A protein surface crowded with carboxylates is costly to cover: each charge gives up some of its water and needs a partner in return. The site considered here, on an HMA domain-containing protein, posed that problem in a largely helical patch where acidic side chains lay alongside lysines and nonpolar groups. The binder was an antibody Fv. Every structure and every effect on binding described below was predicted by computation, not measured.

Target sequence: METKELKFKTNINCSGCVSKVKPFLDKLEGLEAWEVDTENPDKVLSVKISQATDEEIIDTIEEVGFEAELIKE

Starting design: VH: QVQLQQSGPRLVRPSQTLSLTCAISGDSVSKERIRWSWIRQSPSRGLEWLGRTYYRPGWYNDYAVSVKSRITVNPDTSRNQFTLQLNSVTPEDTALYYCARMVVGTDENAFDYWGQGTLVTVSS VL: QSALTQPASVSGSPGQSITISCTGTSSDSAKINFVSWYQQHPDKAPKVLLYDYKDRVSGVSSRFSGSKSGNTASLTISGLQAEDQADYHCSSITDIHTRVFGGGTKLTVL

This is the structural model for those sequences.
């Protein structure tokens, strides 16, 4: 099974905010690993995916009250 | 001020389709980060979320498992409203129906505006 | 069929404090998230009191407060008043595609 990495600019700006997204990201099929760098000015969400899509990840983040935008390049 | 105004028939015969309309003022049905829901209430079942429609570049729907095979929720951007259709109704669908707005965002995720309610009786 | 359990009724006297619980029905698969609380007077639509289990909507009295411990959220009403007599509902998301409500709690002020 091959995985790839994606990064998203977010507004997930604290550990409490990370805990809000965690239950939903952990349940997302095809998302193998994730982490949020809340110290980064862009609050970067890094993911390792096998079957999940960037749109599914953005949908999950937005539904729980945050914003995400795929970082291209 | 956001207002949700409901309309539709109050009596529906078994096996027919229940149809309700929720007209929106002070907001737009196609506004991003807004989820437009139908919720019903009965003495035996309490509040029951049925489904929603929303715009997130393109239209999306989510439906409760209990009604997923019978429900459709549609937006109408030209009239700034959204509708509920519930097919093949039985007396157990008798309830007080509400439309409601939810804003998905950092400090929201609650149903902040509700329609006035429509009591629908399913009876022959 | 409610994924959230609330007591059917609670009662209190004016000036007292009461607490209404809202508990998910199973451990990991029914964990409560983004709990919101609603007050509903007879013949009226529900009115949101709290979102995200503890945050008050603007204009809601500080007598209403919320907390969460494990899979249970609690609404506390302090300084109980006659106008607090109503039905109270909790709501949660367990899946980003669905919303659930508790069975509701009738509060009687004696």
């Amino acid at each position: 099974m091959e995985t790839k990495e994606l990064k998203f600019k977010t507004n997930i700006n604290c550990s409490g905010c990370v805990s809000k997204v965690k239950p939903f990201l952990d349940k997302l099929e095809g998302l193998e690993a994730w982490e949020v760098d809340t110290e980064n000015p862009d609050k970067v969400l890094s993911v390792k995916i096998s079957q999940a899509t960037d749109e599914e990840i953005i949908d999950t983040i937005e539904e729980v009250g945050f914003e995400a935008e795929l970082i291209k390049e | 001020q956001v207002q949700l105004q409901q309309s539709g028939p109050r009596l529906v015969r078994p096996s027919q389709t229940l149809s309700l309309t929720c007209a929106i003022s002070g907001d737009s049905v196609s506004k991003e980060r807004i989820r437009w829901s139908w919720i019903r209430q009965s003495p035996s079942r309490g509040l029951e979320w049925l489904g929603r429609t929303y715009y997130r570049p393109g239209w999306y729907n989510d439906y409760a498992v209990s009604v997923k095979s019978r429900i459709t929720v549609n937006p109408d951007t030209s009239r700034n409203q959204f509708t509920l259709q519930l097919n093949s109704v039985t007396p157990e669908d008798t309830a007080l129906y509400y439309c409601a707005r939810m804003v998905v965002g950092t400090d929201e995720n609650a149903f902040d505006y509700w329609g006035q309610g429509t009591l629908v009786t399913v009876s022959s | 069929q409610s994924a959230l359990t609330q007591p059917a009724s609670v009662s209190g006297s004016p000036g007292q404090s009461i607490t209404i619980s809202c508990t998910g029905t199973s451990s990991d698969s029914a964990k409560i998230n983004f709990v919101s609380w609603y007050q509903q007077h007879p013949d009226k639509a529900p009115k949101v009191l709290l979102y995200d289990y503890k945050d008050r909507v603007s204009g809601v009295s500080s007598r209403f407060s919320g907390s969460k411990s494990g899979n249970t959220a609690s609404l506390t009403i302090s300084g109980l008043q006659a106008e607090d007599q109503a039905d109270y509902h909790c709501s949660s998301i367990t899946d980003i595609h669905t919303r659930v409500f508790g069975g509701g709690t009738k509060l009687t002020v004696l």

Binder residues carry the prefix H: for the heavy chain or L: for the light chain, and target residues have no prefix. Numbering is sequential along each chain and follows no antibody scheme. Each mutant was made from, and compared with, the current lead, meaning the best design up to that point.

## Mutant 1: L:D95W

L:D95W, in CDR-L3, ranked far lower than the starting design. The aspartate had only grazed F24, and with tryptophan the complex could not be modelled reliably. The large indole may have crowded the loop or the target, since a residue with little contact does not necessarily have room to grow.

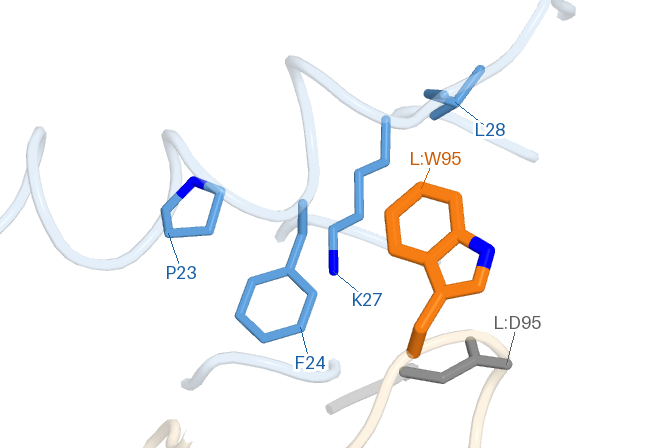
L:D95W is overlaid on the earlier pose, with the old side chain gray, the new one orange, and target residues P23, F24, K27 and L28 blue. Only one of the repeated predictions is pictured each time, with dashes for its possible hydrogen bonds; the discussion ignores those that don't recur across predictions.

## Mutant 2: H:T106D

The CDR-H3 mutation H:T106D left the ranking essentially unchanged. Threonine had formed a hydrogen bond to the backbone of G65, whereas aspartate made no lasting contact with the target. That bond apparently contributed little, perhaps because water could replace it.

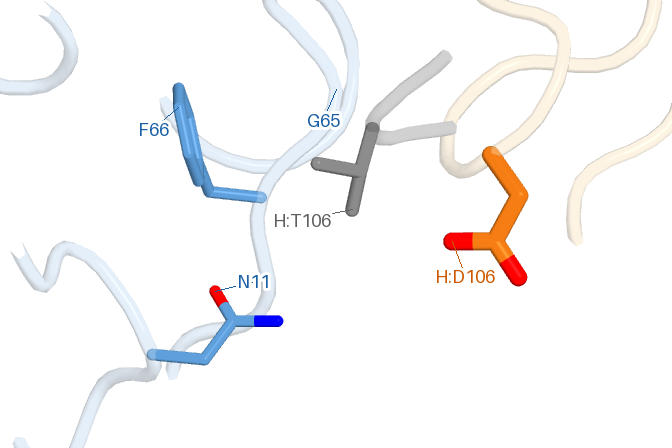
H:T106D is shown with target residues N11, G65 and F66.

## Mutant 3: H:R35V

The calculation disfavored H:R35V, in CDR-H1. Arginine had formed a salt bridge with E63, and the valine mutant yielded no trustworthy pose. A short, uncharged side chain cannot pair with a carboxylate, which was the likely cost.

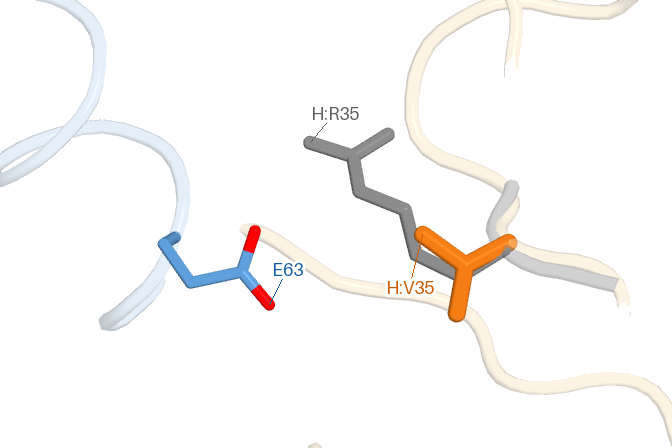
H:R35V is superimposed on the earlier pose beside target E63.

## Mutant 4: L:I93V

With L:I93V, in CDR-L3, the design ranked about level with the current lead. Both isoleucine and valine rested against F24. Valine is one carbon smaller but still branched and nonpolar, and that seemed sufficient beside this aromatic ring.

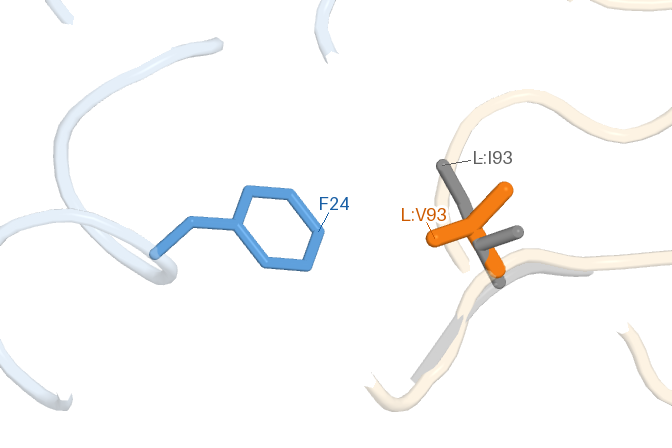
L:I93V is shown next to target F24.

## Mutant 5: H:T106N

H:T106N made no appreciable difference. The CDR-H3 hydrogen bond to the G65 backbone gave way to a glancing contact with the same residue. Together with the aspartate mutant, this suggested that small polar side chains were largely interchangeable here.

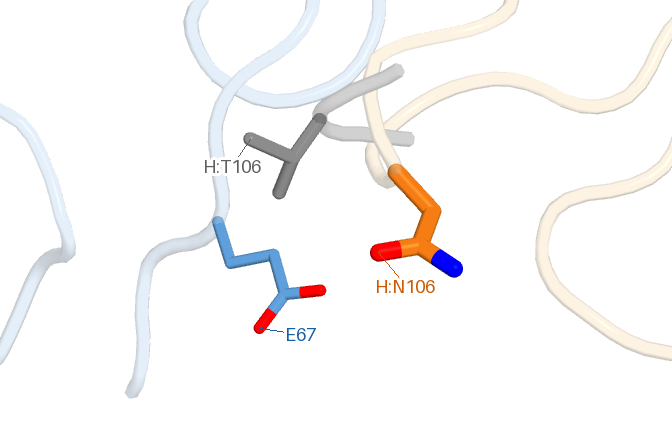
H:T106N is shown near target E67, with the old binder placed on the new pose.

## Mutant 6: L:D52K

The modelled interface deteriorated sharply with L:D52K, in CDR-L2. Aspartate had been paired with K20 in a salt bridge, and after the charge reversal no dependable complex emerged. In the original arrangement, lysine would have faced another lysine, presumably turning attraction into repulsion. Even on a mostly acidic site, the nearest charge has to be considered.

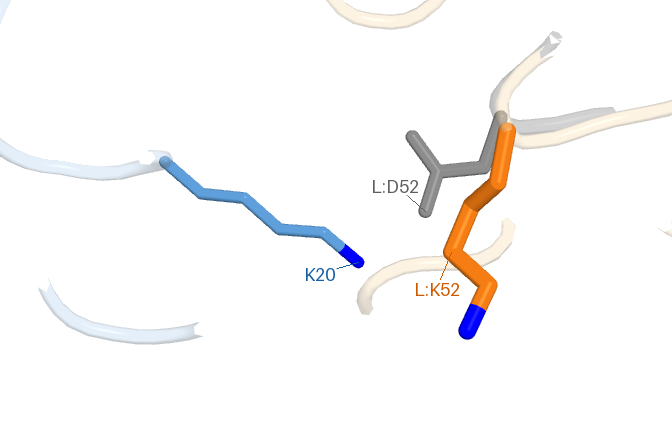
L:D52K is overlaid on the earlier pose beside target K20.

## Mutant 7: L:I96H

L:I96H was strongly disfavored. From CDR-L3, isoleucine had nestled against F24, D59, T60 and E63, spanning the aromatic ring and the acidic helix. The histidine mutant could not be placed with confidence. Its flat, more polar ring was probably a poor fit for a space that had suited a branched hydrocarbon.

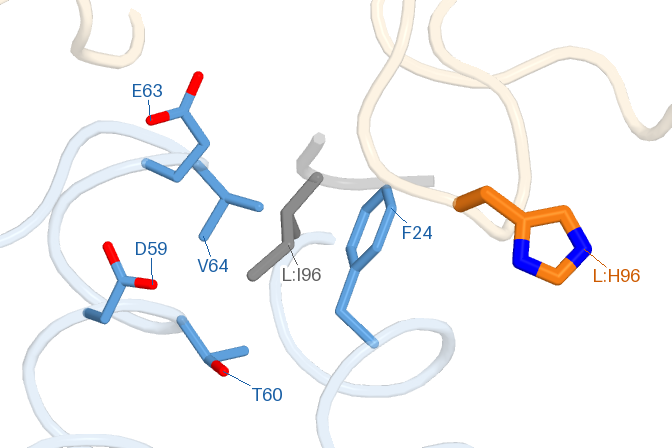
L:I96H is set on the earlier pose among target F24, D59, T60, E63 and V64.

## Mutant 8: L:N33L

L:N33L, in CDR-L1, ranked lower. Asparagine had lain against F24, while the leucine mutant's position on the target was uncertain. Leucine often suits an aromatic neighbour, so the old contact alone did not explain the result. The polar amide may have helped to shape the loop.

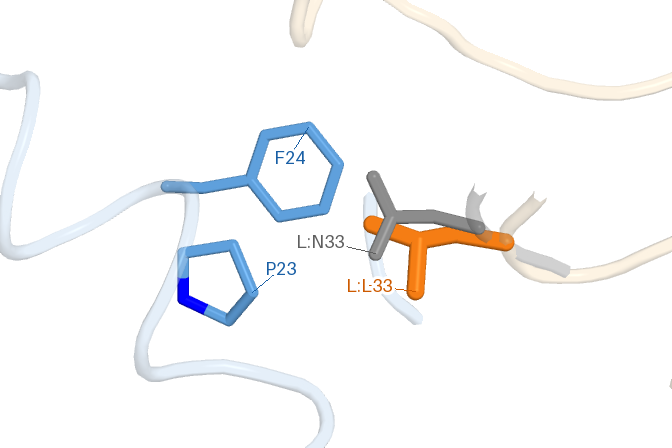
L:N33L is shown with target P23 and F24.

## Mutant 9: L:N33M

At the same position, L:N33M ranked far lower than the current lead. Again, a model with asparagine against F24 gave way to an unreliable one. Since both a branched and a flexible hydrophobic side chain were disfavored, asparagine's small size or polarity probably mattered.

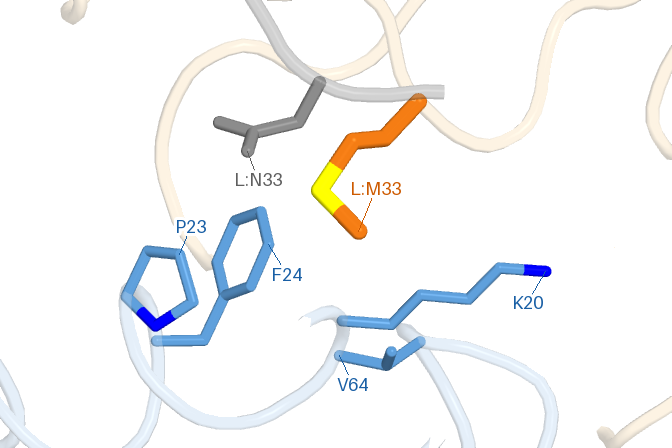
L:N33M is shown with target K20, P23, F24 and V64.

## Mutant 10: H:D107P

The modelled interface improved with H:D107P, and this CDR-H3 mutant became the current lead. Neither aspartate nor proline touched the target consistently, and the salt bridge from H:R33 to E67 was lost, so the contacts did not account for the gain. Proline may have restricted the loop to a useful shape, or removing a negative charge may have eased the approach to an acidic surface.

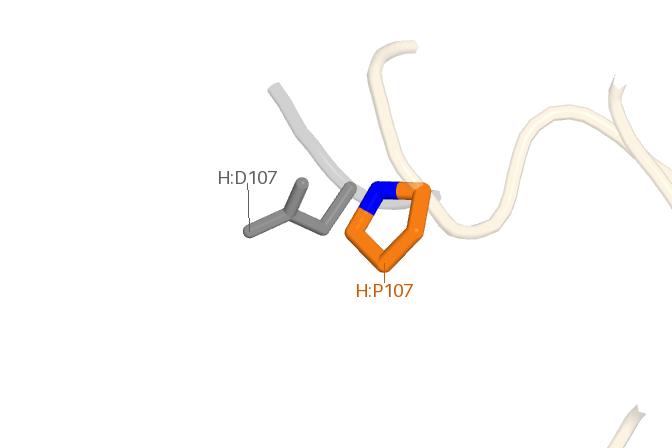
H:D107P is shown with no target residue near enough to draw.

## Mutant 11: H:R35K

H:R35K ranked far higher and was carried forward alongside H:D107P. Where arginine had formed a salt bridge with E63 alone, lysine engaged both D59 and E63. Nearby in CDR-H1, H:R33 settled against E62, paired with its charge and regained the bridge to E67. Meanwhile, L:N33 lost contact with P23, and the backbone of L:T94 lost its hydrogen bond to K27.

Lysine's compact ammonium group may have fitted between the carboxylates better than arginine's broad guanidinium. Read with H:R35V, the result suggested that this position needed a positive charge and was also sensitive to its shape.

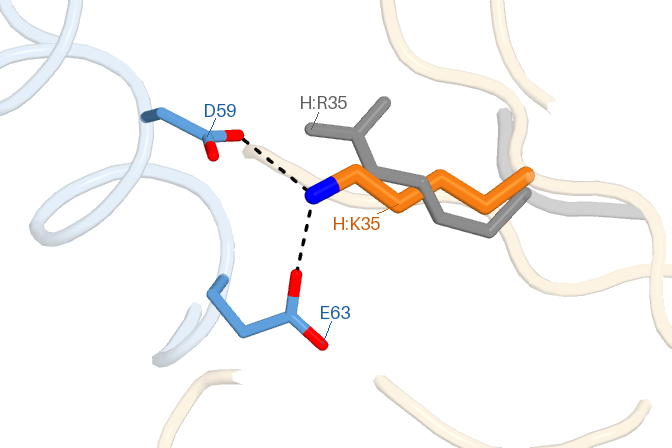
H:R35K is shown with target D59 and E63, with the old binder superimposed on the new pose.

## Mutant 12: H:R33K

The calculation was about indifferent to H:R33K, and the current lead kept its arginine. That CDR-H1 side chain had made close contacts and salt bridges with E62 and E67, whereas lysine retained only the packing against E62. Those ion pairs may have been worth little more than the water they displaced.

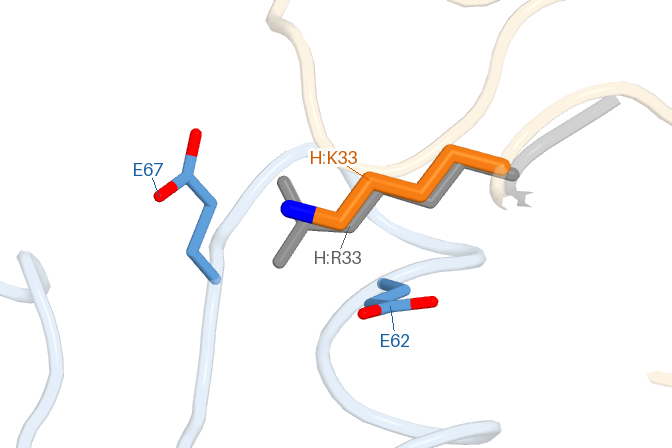
H:R33K is shown with target E62 and E67.

## Mutant 13: H:N109L

H:N109L, in CDR-H3, was favored and joined H:D107P/H:R35K in the current lead. Asparagine's hydrogen bond to the E63 backbone was exchanged for leucine packing across E63, V64 and G65, at the end of the helix. Elsewhere, H:Y60 gained a hydrogen bond to E55. Covering the nonpolar surface around V64 plausibly outweighed the lost polar contact.

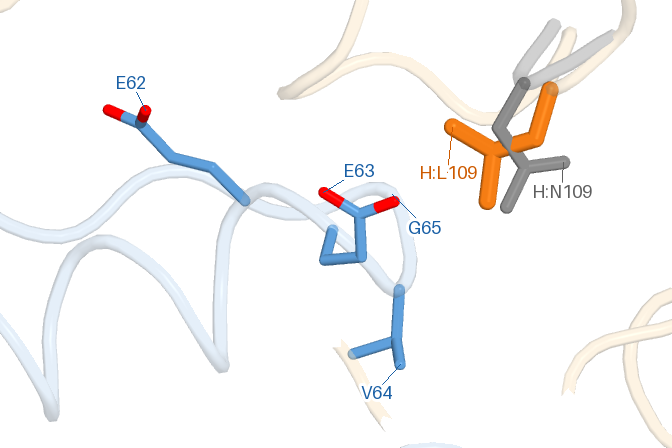
H:N109L is shown with target E62, E63, V64 and G65.

## Mutant 14: H:K35Y

With H:K35Y, the modelled interface deteriorated greatly. Lysine had bridged D59 and E63, and the tyrosine mutant found no convincing placement. Tyrosine offers a hydroxyl but is bulky and neutral. As with valine, the missing charge was a likely cause, perhaps compounded here by crowding.

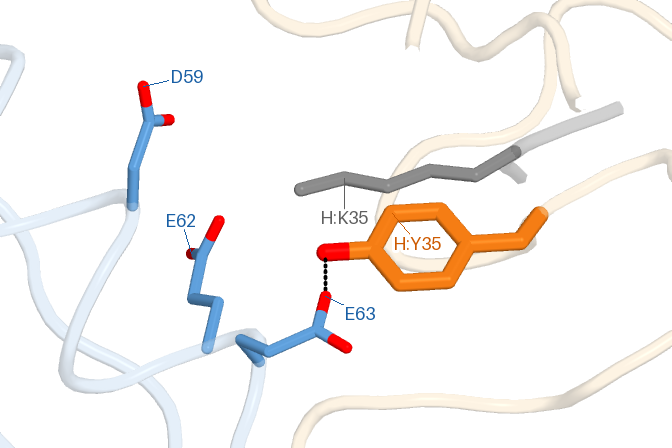
H:K35Y is shown with target D59, E62 and E63.

## Mutant 15: H:R52N

The CDR-H2 mutant H:R52N ranked far lower. Arginine's salt bridge to E63 disappeared, and asparagine made no persistent contact in its place. H:R33 also lost its packing and salt bridge with E62 and its packing against E67, although L:N33 regained contact with P23. The shorter, neutral side chain seemed to loosen the heavy chain's fit along the acidic helix.

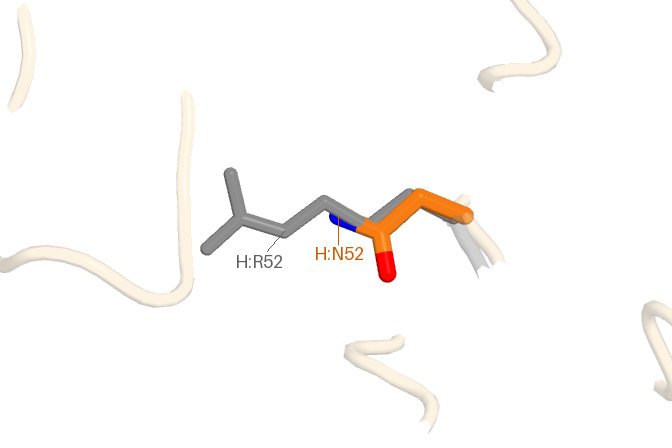
H:R52N is shown with the old binder placed on the new pose and no target residue within drawing range.

## Mutant 16: H:R56V

The calculation heavily disfavored H:R56V, also in CDR-H2. Arginine had lain against D59 and formed salt bridges with D59 and E62, but with valine the pose became uncertain. Valine presumably lacked both the reach and the charge to serve those carboxylates.

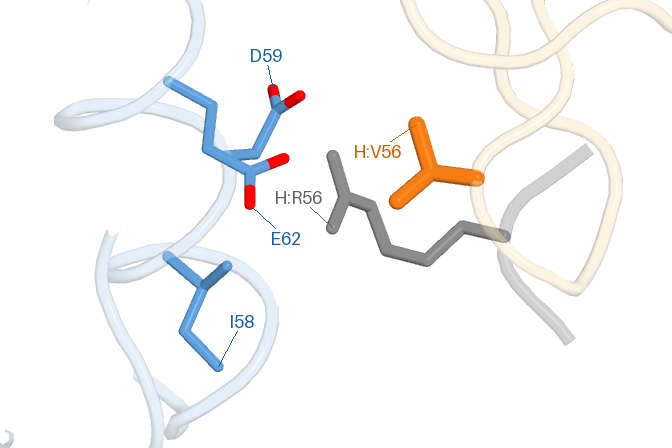
H:R56V is shown with target I58, D59 and E62.

## Mutant 17: H:R52G

H:R52G ranked far below the current lead. It removed the side chain that had paired with E63, and no reliable complex was obtained. Glycine may also have made CDR-H2 more flexible, but the similar outcome with asparagine pointed to the loss of arginine's long, charged side chain as the shared cause.

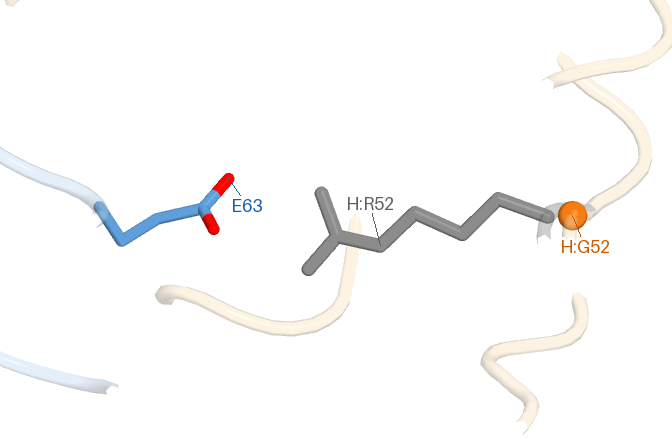
H:R52G is overlaid on the earlier pose beside target E63.

## Mutant 18: L:T94W

The ranking hardly moved with L:T94W, in CDR-L3, and the mutation was not kept. Threonine had only brushed F24 and K27, and tryptophan established no stable contact. The hydrogen bond from H:Y54 to D59 and the packing of L:N33 against F24 were lost without evident cost. Unlike at neighbouring L:D95, the indole may have had room to point away from the target.

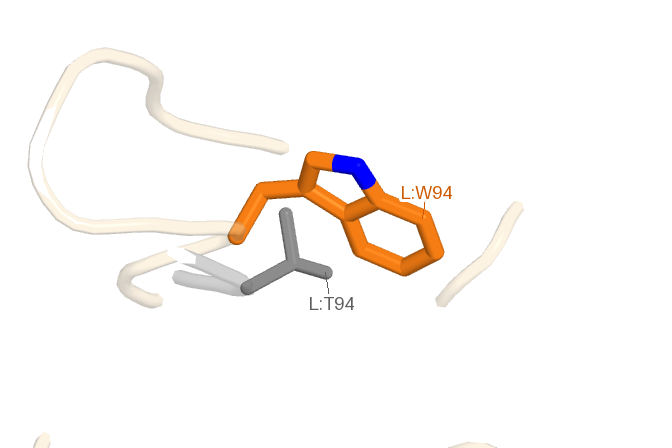
L:T94W is shown without target residues, as none lay close enough to draw.

## The final design and what the predictions favored

The best design was H:R35K/H:D107P/H:N109L, with the light chain unchanged. It ranked far higher than the start, and its interface was predicted with confidence.

Final design: VH: QVQLQQSGPRLVRPSQTLSLTCAISGDSVSKERIKWSWIRQSPSRGLEWLGRTYYRPGWYNDYAVSVKSRITVNPDTSRNQFTLQLNSVTPEDTALYYCARMVVGTPELAFDYWGQGTLVTVSS VL: QSALTQPASVSGSPGQSITISCTGTSSDSAKINFVSWYQQHPDKAPKVLLYDYKDRVSGVSSRFSGSKSGNTASLTISGLQAEDQADYHCSSITDIHTRVFGGGTKLTVL

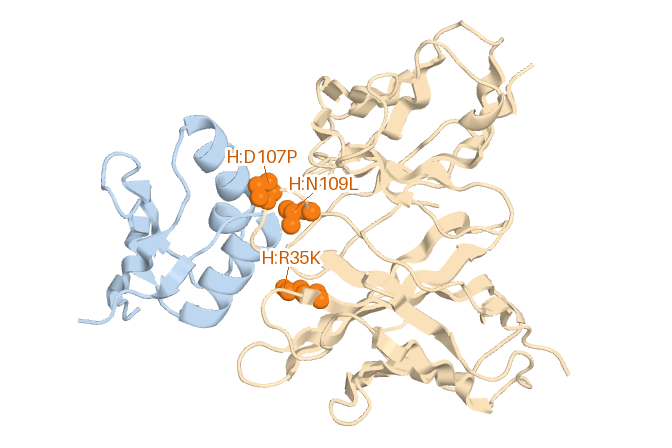
The whole final complex is shown with the target pale blue, the binder pale orange, and the side chains changed by H:R35K/H:D107P/H:N109L as orange spheres.

The predictions favored well-placed positive charges along the target's acidic helix: H:K35 at D59 and E63, H:R52 at E63, and H:R56 at D59 and E62. Lysine was preferred to arginine at the first of these positions, and every neutral replacement tried at any of them ranked lower. L:R99 also paired with E63 but was never varied. Opposite K20, the preference was for a negative charge, supplied by L:D52.

Around F24 and V64, the calculation favored aliphatic packing from L:I96 and H:L109, with either isoleucine or valine at L:I93. The untested L:F34 added an aromatic contact. Proline was preferred to aspartate at H:P107 despite making no steady contact, while H:T106, H:R33 and L:T94 tolerated the substitutions tried.

By these predictions, the changes to avoid were removing the charge of H:K35, H:R52 or H:R56, reversing that of L:D52, replacing L:I96 with histidine, and putting larger hydrophobic side chains in place of L:N33 or L:D95 merely because F24 was nearby.